# A Helical Minibinder on the Two-Helix Face of a Mycobacterial Antitoxin

The surface covered here is a largely nonpolar patch formed by two helices and the chain's C-terminal tail. A tryptophan stands out on the first helix. The second offers isoleucine and glycine, bordered by glutamate, arginine and tyrosine, and the tail adds valine and leucine. The target is a TNT antitoxin family protein from Mycobacteriaceae, and the sequence shown may be only one of its domains. The binder is a 93-residue helical minibinder.

All structures and binding effects described here are computed, and none has been tested at the bench.

Target sequence: MSKPPTLSADVTGWARTAHYVTLIADDGDIQLRSETGTPTGYYIRRRGSDRLELTQTDDGDTEQPLLFVADIEVLERYLIGLFVL

Starting binder sequence: SIIESYLSVVEEIYDELKSLAKKKDYKKILELLKEYKGDNGEVPKLGGKLPVLAKAIKALENSKDEKEKEKIVNKLVSQFAIMRKKLKAPRNQ

In silico complex, binder last:
């Protein structure tokens, strides 16, 4: 039995300071969507049994991979940096 | 918290970056950025592919003269000041 990946409240709150809301699909995929009209969005997906993928889209177009890691903490630190500016 | 841990690293870099910028020691600035970008090992200090560090490293490596390097470093110092301020701010409604 494996746990689905989830973002901590610290990180989802951090994304909110950059005006990104966190949406969770029924299958557990996570979307970070701008609420200010910026075209950039992000998806987080479990890939295989033990990997997480972060992708970026602009204007809802083809996703570009940004990060492919096993450790949720590495993903979370990346997100902190992504939204800090 | 993970935010406080991240802030601690940002403060460490900010302090050293300001000192090196006053000295115009661009070689050591580049070394500093590469150290904290975190491509070494499995757990980078700032999460690895941090765009602000990667962009600054690429810009410094491609810069042609000291005036261009100074502009890059001044922007980077400003970016770290903003990062530090935002990471320290209390949550507002």
């Amino acid at each position: 039995m494996s746990k689905p990946p989830t973002l901590s409240a610290d990180v989802t709150g951090w994304a909110r300071t950059a005006h990104y809301v966190t949406l969770i699909a029924d299958d557990g995929d996570i979307q970070l969507r701008s609420e200010t009209g910026t075209p950039t969005g992000y998806y987080i997906r479990r890939r295989g049994s033990d990997r997480l993928e972060l992708t970026q889209t602009d204007d809802g177009d083809t996703e570009q991979p940004l990060l492919f890691v096993a450790d949720i903490e590495v993903l979370e630190r990346y997100l902190i940096g992504l939204f800090v500016l | 918290s993970i935010i406080e841990s991240y802030l601690s690293v940002v403060e460490e870099i900010y302090d050293e970056l300001k000192s090196l910028a006053k000295k115009k020691d661009y070689k050591k600035i580049l070394e500093l950025l590469k150290e904290y970008k975190g491509d070494n090992g499995e757990v980078p200090k700032l999460g690895g592919k941090l765009p602000v560090l990667a962009k600054a490293i690429k810009a410094l490596e491609n810069s042609k003269d000291e005036k261009e390097k100074e502009k890059i470093v001044n922007k980077l110092v400003s970016q770290f000041a903003i990062m530090r301020k935002k990471l320290k701010a209390p949550r507002n409604q």

In the starting model, binder helix 1 lies along target residues Glu76, Arg77, Ile80 and Gly81. Binder helix 3 faces Tyr78, Gly81 and Leu85, while helix 4 covers Trp14, Thr17, Val84 and Leu85. This starting binder is the first current lead.

## Helices 4 and 1 around Trp14 and Ile80

The first design carries K86I, a change in binder helix 4. According to the structural model, it strongly decreases binding to the target, so the current lead stands. Lys86 lies against target Trp14, Thr17 and Val84, and its side chain hydrogen-bonds to the backbone of Phe83. With Ile86 the prediction settles on no reliable placement, so there are no new contacts to read. Isoleucine has neither the charge nor the hydrogen-bonding ability of lysine, which probably matters here.

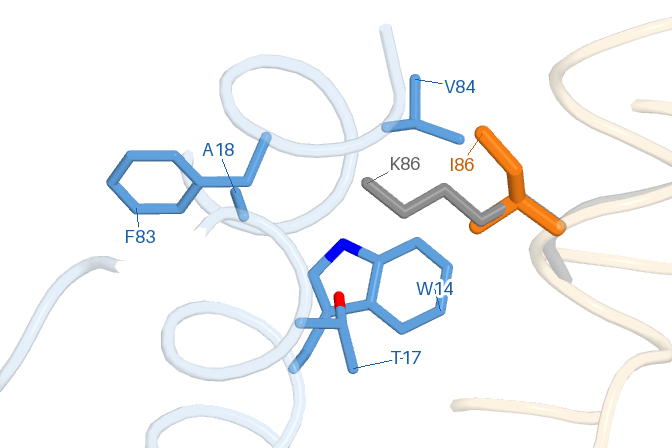
Close-up of K86I laid onto the earlier design's pose, with the old side chain gray, the new one orange, and target residues Trp14, Thr17, Ala18, Phe83 and Val84 blue. Each close-up shows one of several predicted models, with close polar atoms joined by dashes; some don't hold up in repeat predictions, and the text doesn't count them.

The second design changes binder helix 1 through Y6M. The predicted verdict is strongly destabilizing for binding, and the lead is kept. Tyr6 rests on target Ile80 and Gly81, and the methionine variant has no dependable modelled pose. Methionine is nonpolar and flexible but lacks the aromatic ring and hydroxyl of tyrosine, a likely reason for the loss.

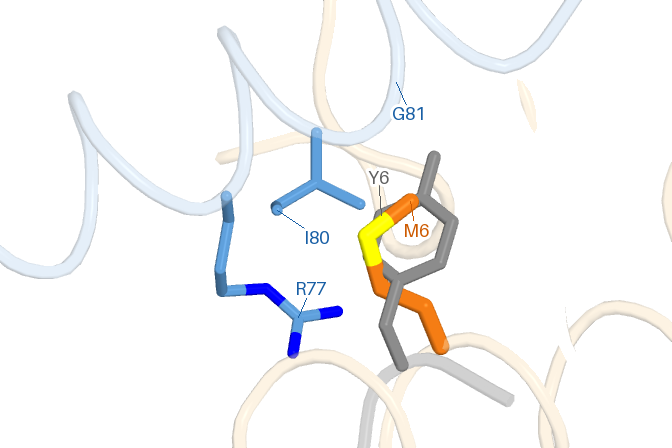
Close-up of Y6M, with target residues Arg77, Ile80 and Gly81.

The same binder position is tested again with Y6L. Binding of the target after this change is predicted to deteriorate, again by a large margin, and Tyr6 remains in the lead. The original contacts with target Ile80 and Gly81 are again replaced by an interface the model cannot place with confidence. Leucine, like methionine, brings no ring and no hydroxyl, so the same inference holds.

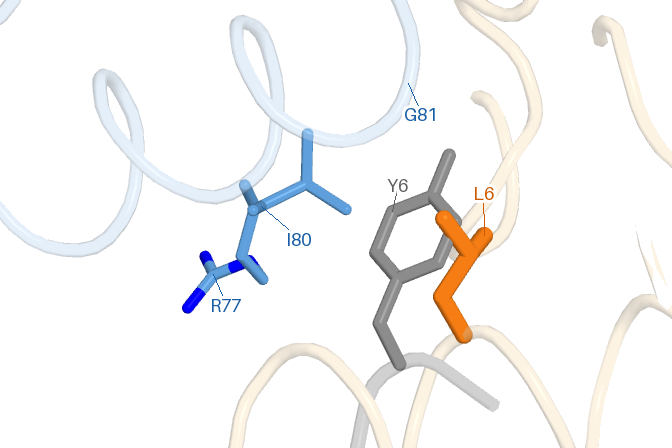
Close-up of Y6L, with target residues Arg77, Ile80 and Gly81.

Near the end of binder helix 4, the next design introduces R91Q. The change seems to hurt predicted binding badly, and it is not carried forward. Arg91 lies against target Trp14 in the lead, whereas the glutamine variant gives no trustworthy pose. Glutamine is polar but uncharged, and the missing positive charge beside the aromatic ring may be part of the cost.

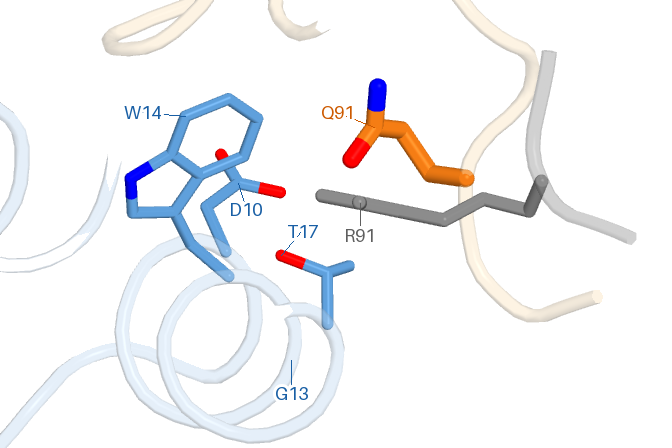
Close-up of R91Q laid onto the earlier design's pose, with target residues Asp10, Gly13, Trp14 and Thr17.

R91M follows at the same position. Taken alone, this variant may well bind the target less tightly than the current lead, by the model's estimate, so Arg91 stays. Met91 has no lasting contact with the target. Elsewhere, binder Tyr6 gains a side-chain hydrogen bond to the backbone of target Arg77, and binder Lys86 gains one to Thr17. Binder Ser5 loses its hydrogen bond to Arg77, and binder Leu50 leaves Gly81. Methionine also removes the positive charge, consistent with the inference drawn from glutamine.

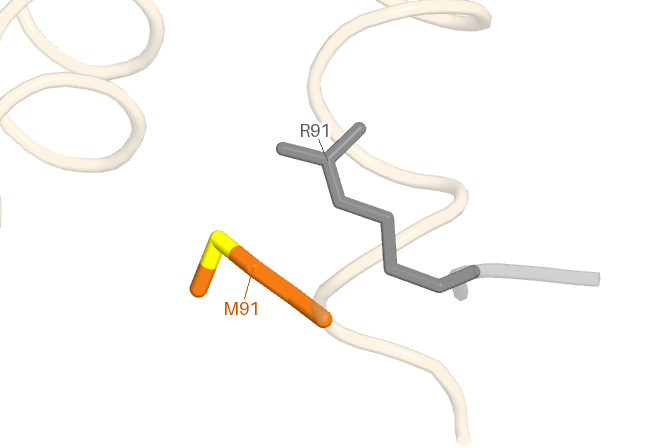
Close-up of R91M, with the old binder laid onto the new pose and no target residue close enough to be drawn.

## The loop before helix 3, and its neighbours

The next design places L46K in the binder loop that precedes helix 3. According to the structural model, the change greatly decreases binding to the target, and the lead is unchanged. Leu46 makes only a marginal contact with target Arg77, and the model offers no reliable position for Lys46. Bringing a second positive charge towards Arg77 could cause repulsion, though such a slight starting contact leaves the size of the effect poorly explained.

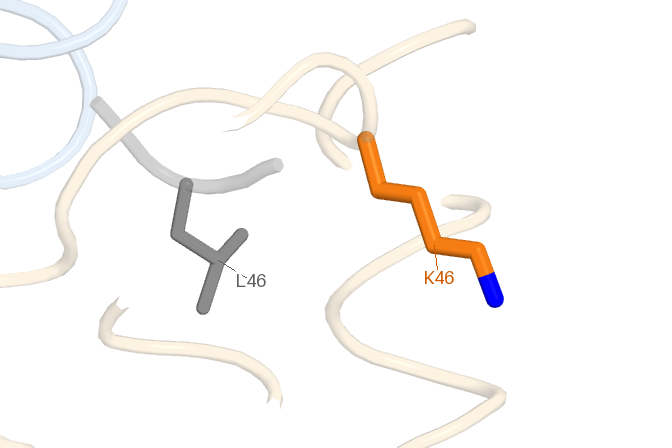
Close-up of L46K laid onto the earlier design's pose, with no target residue close enough to be drawn.

E42Q lies in the same binder loop and exchanges an acid for its neutral counterpart. The change is predicted to be strongly destabilizing for binding, and Glu42 is retained. This residue has no lasting contact with the target in the lead, and the variant's pose is too uncertain to interpret. The contacts therefore do not explain the result.

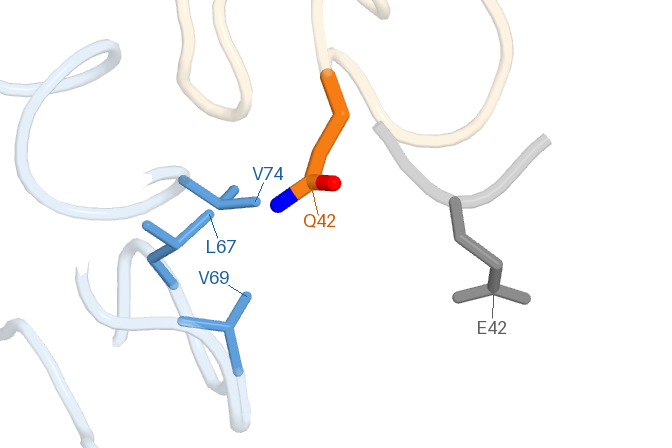
Close-up of E42Q laid onto the earlier design's pose, with target residues Leu67, Val69 and Val74.

Attention returns to binder helix 4 with K86S. Binding of the target after this change is expected to deteriorate markedly, so Lys86 remains. The lysine's contacts with target Trp14, Thr17 and Val84, and its hydrogen bond to the Phe83 backbone, have no dependable counterpart in the variant. Serine can form hydrogen bonds, but it is short and uncharged. Polarity alone therefore seems insufficient here.

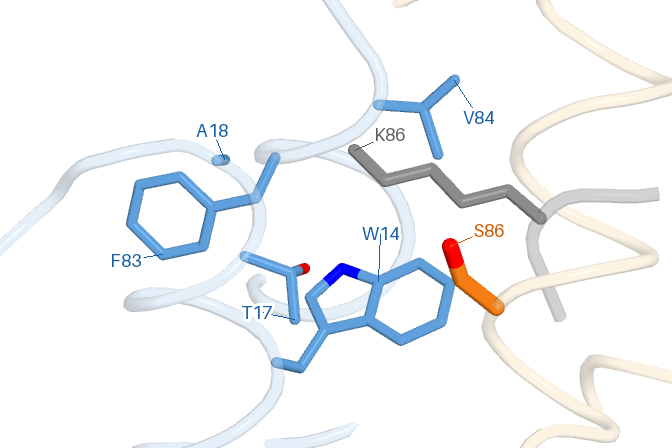
Close-up of K86S, with target residues Trp14, Thr17, Ala18, Phe83 and Val84.

In binder helix 3, the next design carries K49M. The change seems to help predicted binding, and the resulting design becomes the current lead. Lys49 sits against target Tyr78, whereas Met49 reaches Gly81, Val84 and Leu85. The backbone of binder Gly48 also gains a hydrogen bond with the backbone of Tyr78. In exchange, binder Leu50 loses Gly81 and binder Val52 loses Leu85. An uncharged, nonpolar side chain plausibly suits this greasy part of the target better than lysine does.

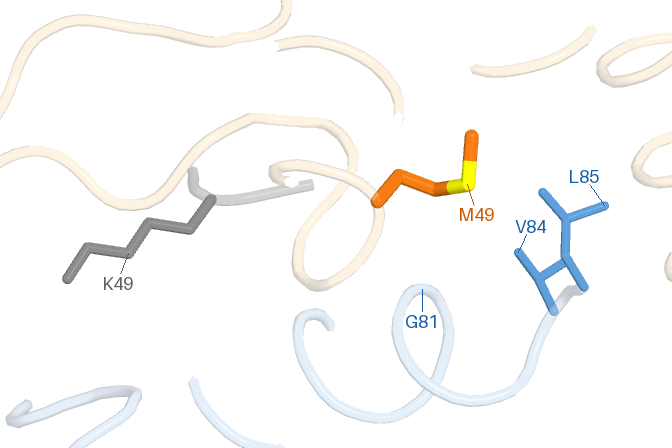
Close-up of K49M, with the old binder laid onto the new pose and target residues Gly81, Val84 and Leu85.

## The end of helix 4 against Trp14

With Met49 in place, P90F alters the last stretch of binder helix 4. Taken alone, this variant may well bind the target more tightly than the current lead, according to the prediction, and it takes over as lead. Pro90 has no steady target contact, while Phe90 covers Asp10, Gly13, Trp14 and Thr17. The side chain of binder Lys86 gains a hydrogen bond to the Val84 backbone but moves off Trp14, and binder Ser5 loses its hydrogen bond to Arg77. The large aromatic surface added beside Trp14 is the likeliest source of the gain.

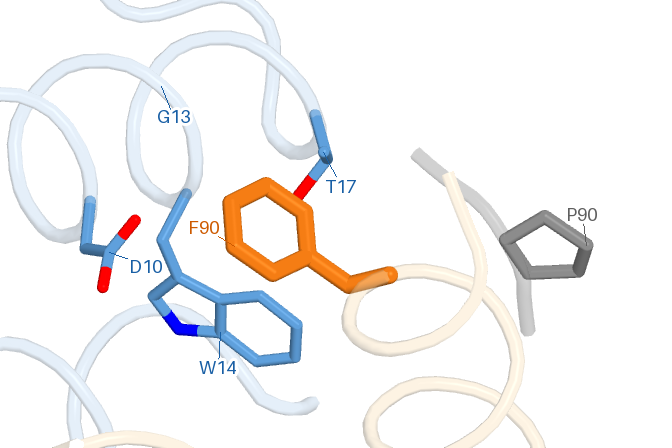
Close-up of P90F, with target residues Asp10, Gly13, Trp14 and Thr17.

K86W tests a bulky aromatic one helical turn earlier. According to the structural model, it decreases binding to the target, and the lead keeps Lys86. In this lead, the lysine touches Val84 and hydrogen-bonds to its backbone. Trp86 only grazes Trp14 and Val84. Binder Ile3 gains Asp10, but binder Met49 and Ile82 both lose Leu85, and binder Leu87 loses Val84. Size and aromaticity do not appear to compensate for the lost positive charge.

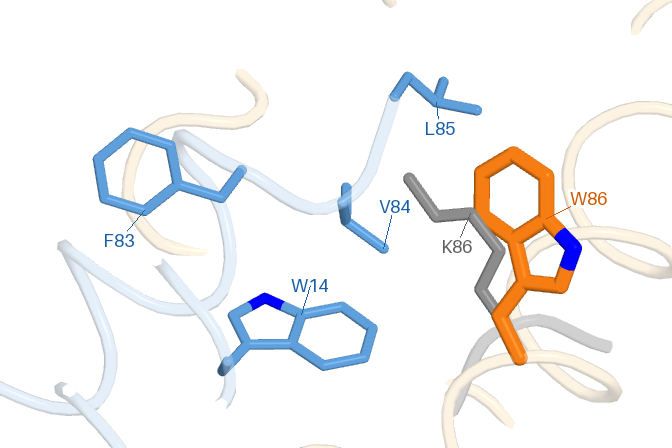
Close-up of K86W, with target residues Trp14, Phe83, Val84 and Leu85.

Next to it on binder helix 4, the following design carries L87F. The predicted verdict is neutral for binding, and the lead continues with Leu87. Leucine lies against target Trp14 and Val84; phenylalanine keeps both and adds Ile80. Binder Tyr6 gains a side-chain hydrogen bond to the Arg77 backbone, and binder Leu46 and Met49 gain contact with Arg77. Against this, binder Val43 loses Val74, Met49 loses Val84, and the backbone bond between Gly48 and Tyr78 disappears. Both side chains are nonpolar, and the mixed gains and losses may roughly cancel.

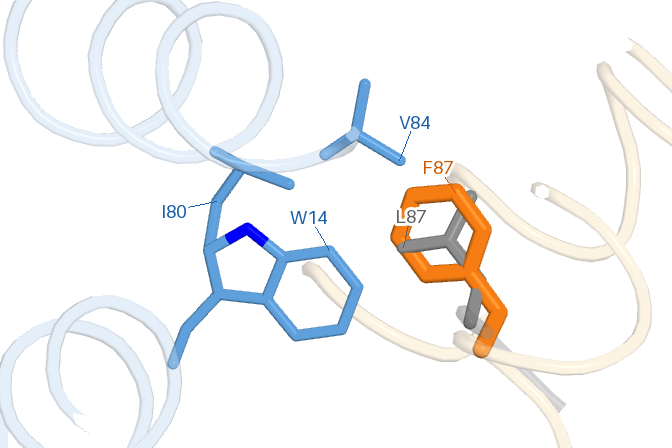
Close-up of L87F, with target residues Trp14, Ile80 and Val84.

## Helix 1 and helix 3 along the second target helix

The next design combines I2L in binder helix 1 with M49A in binder helix 3. Binding of the target after the paired change is predicted to improve, and both residues enter the current lead. Ile2 touches Glu76, Arg77 and Ile80, while Leu2 lies against Glu73 and Glu76. Ala49 gives up Val84 and Leu85 but keeps Gly81 and adds a backbone-to-backbone hydrogen bond with it. Binder Lys86 returns to Trp14 and Thr17, with a hydrogen bond to Thr17, while losing its bond to the Val84 backbone. Small alanine may allow the close approach at Gly81, but the two changes are not separated, so neither can claim the gain.

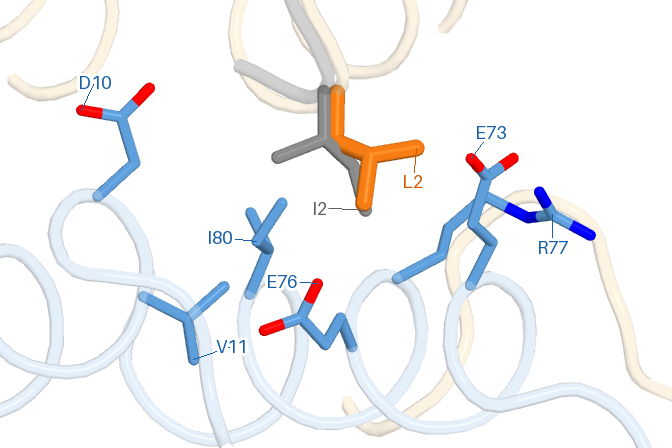
Close-up of I2L, with target residues Asp10, Val11, Glu73, Glu76, Arg77 and Ile80.

L2W then enlarges the side chain near the start of binder helix 1. The change seems to hurt predicted binding severely, and Leu2 is retained. Leucine's contacts with target Glu73 and Glu76 give way to a contact between Trp2 and Ile80. Binder Tyr6 also loses Arg77, and binder Phe90 loses Asp10. Tryptophan's bulk probably disturbs the fit along this helix.

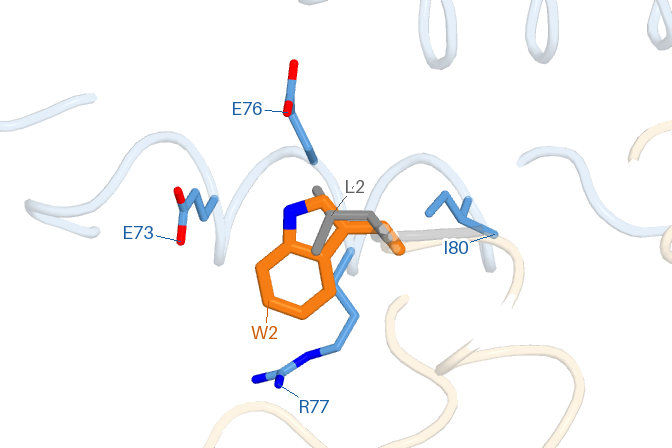
Close-up of L2W, with target residues Glu73, Glu76, Arg77 and Ile80.

Two changes in binder helix 4, Q79R and F90V, come together in the next design. This double variant may well bind the target far less tightly than the current lead, in the model's estimate, and neither change is kept. Residue 79 makes only a faint contact with Leu85 before and after. Phe90 covers Asp10, Gly13, Trp14 and Thr17, but Val90 retains only Trp14. Binder Leu2 exchanges Glu73 for Arg77, Tyr6 loses Arg77, and Val43 loses Leu67. Valine's smaller, nonaromatic side chain is a plausible contributor, although the pair leaves the blame undivided.

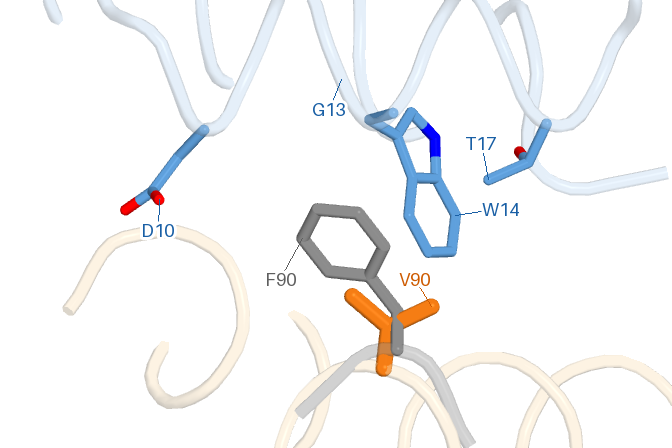
Close-up of F90V, with target residues Asp10, Gly13, Trp14 and Thr17.

The following design joins I3Q in binder helix 1 to K86Y in helix 4. According to the structural model, the pair strongly decreases binding to the target, so Ile3 and Lys86 both stay. Ile3 touches Trp14 and Ile80. Lys86 lies against Trp14, Thr17 and Val84, with hydrogen bonds to Thr17 and the Phe83 backbone. No reliable pose emerges for the variant. Glutamine puts a polar group against a nonpolar surface, and tyrosine removes lysine's charge; either could contribute.

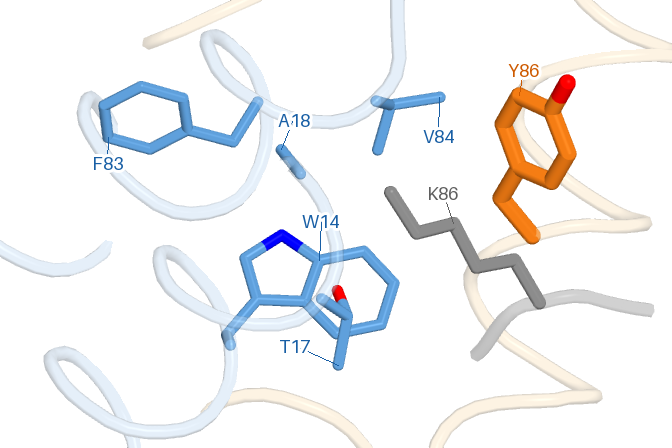
Close-up of K86Y, with target residues Trp14, Thr17, Ala18, Phe83 and Val84.

G48M changes the binder loop residue just before helix 3. The change is predicted to be strongly destabilizing for binding, and Gly48 remains. The glycine's backbone hydrogen bond with the backbone of target Tyr78 is lost, and Met48 makes only a faint contact with Arg77. Binder Val43 also loses Leu67, Ala49 loses its backbone bond with Gly81, and Lys86 loses its hydrogen bond to Thr17. A bulky side chain where glycine has none probably prevents the close backbone approach.

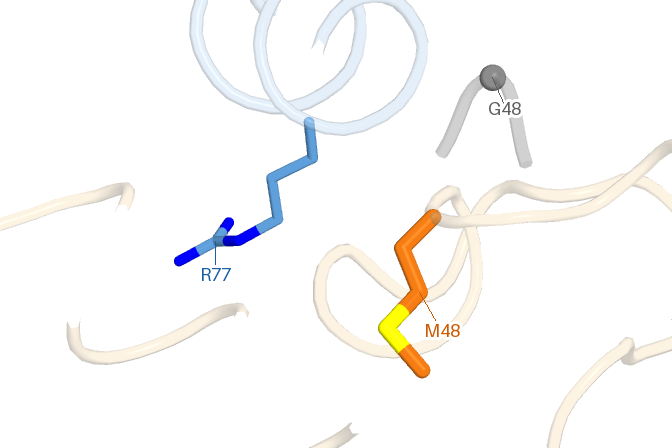
Close-up of G48M, with the old binder laid onto the new pose and target residue Arg77.

## The final complex

The overall best design is the one that carries Leu2, Ala49 and Phe90. It differs from the starting binder by I2L, K49A and P90F, and its predicted binding is much better than the start's.

Final binder sequence: SLIESYLSVVEEIYDELKSLAKKKDYKKILELLKEYKGDNGEVPKLGGALPVLAKAIKALENSKDEKEKEKIVNKLVSQFAIMRKKLKAFRNQ

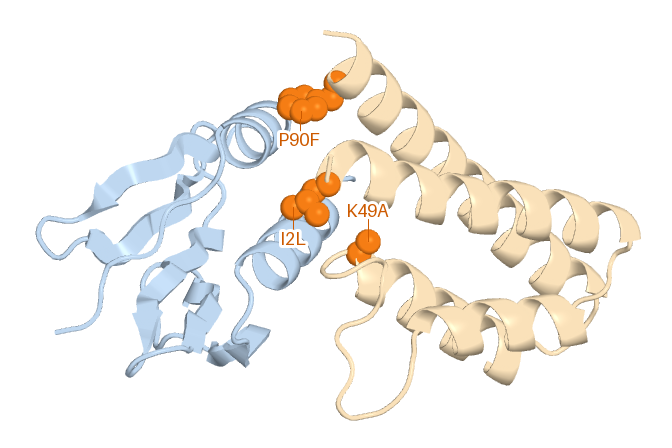
The whole final complex, with the target pale blue, the binder pale orange, and the side chains that differ from the start shown as orange spheres.

## What this target wants from a binder

Around target Trp14, the predictions favor a broad aromatic side chain at binder position 90. Phenylalanine there clearly outperforms proline, and the loss with valine agrees, though that test also includes Q79R. Position 86 favors lysine, which combines length, positive charge and hydrogen bonding near Thr17 and the Phe83 backbone. Isoleucine, serine and tryptophan each fare worse alone, as does tyrosine alongside I3Q. Position 87 appears to tolerate either leucine or phenylalanine. Arginine is favored at position 91 in the starting context, but it was not retested after Phe90 arrived.

Along the second target helix, the predictions favor tyrosine at position 6, facing Arg77, Ile80 and Gly81, over plain nonpolar chains. Leucine suits position 2 and tryptophan appears too large, while leucine's advantage over isoleucine is unproven because it arrived with M49A. Nonpolar Ile3 fits against Trp14 and Ile80, though its replacement was tested only in a pair.

Near Tyr78 and Gly81, glycine at position 48 and a small, uncharged residue at position 49 are favored, since both allow backbone hydrogen bonds. Methionine at 49 improves on lysine; alanine's further benefit is not isolated. The predictions advise against bulk at position 48, added positive charge at position 46 near Arg77, and neutralizing Glu42, although the contacts leave that last preference unexplained.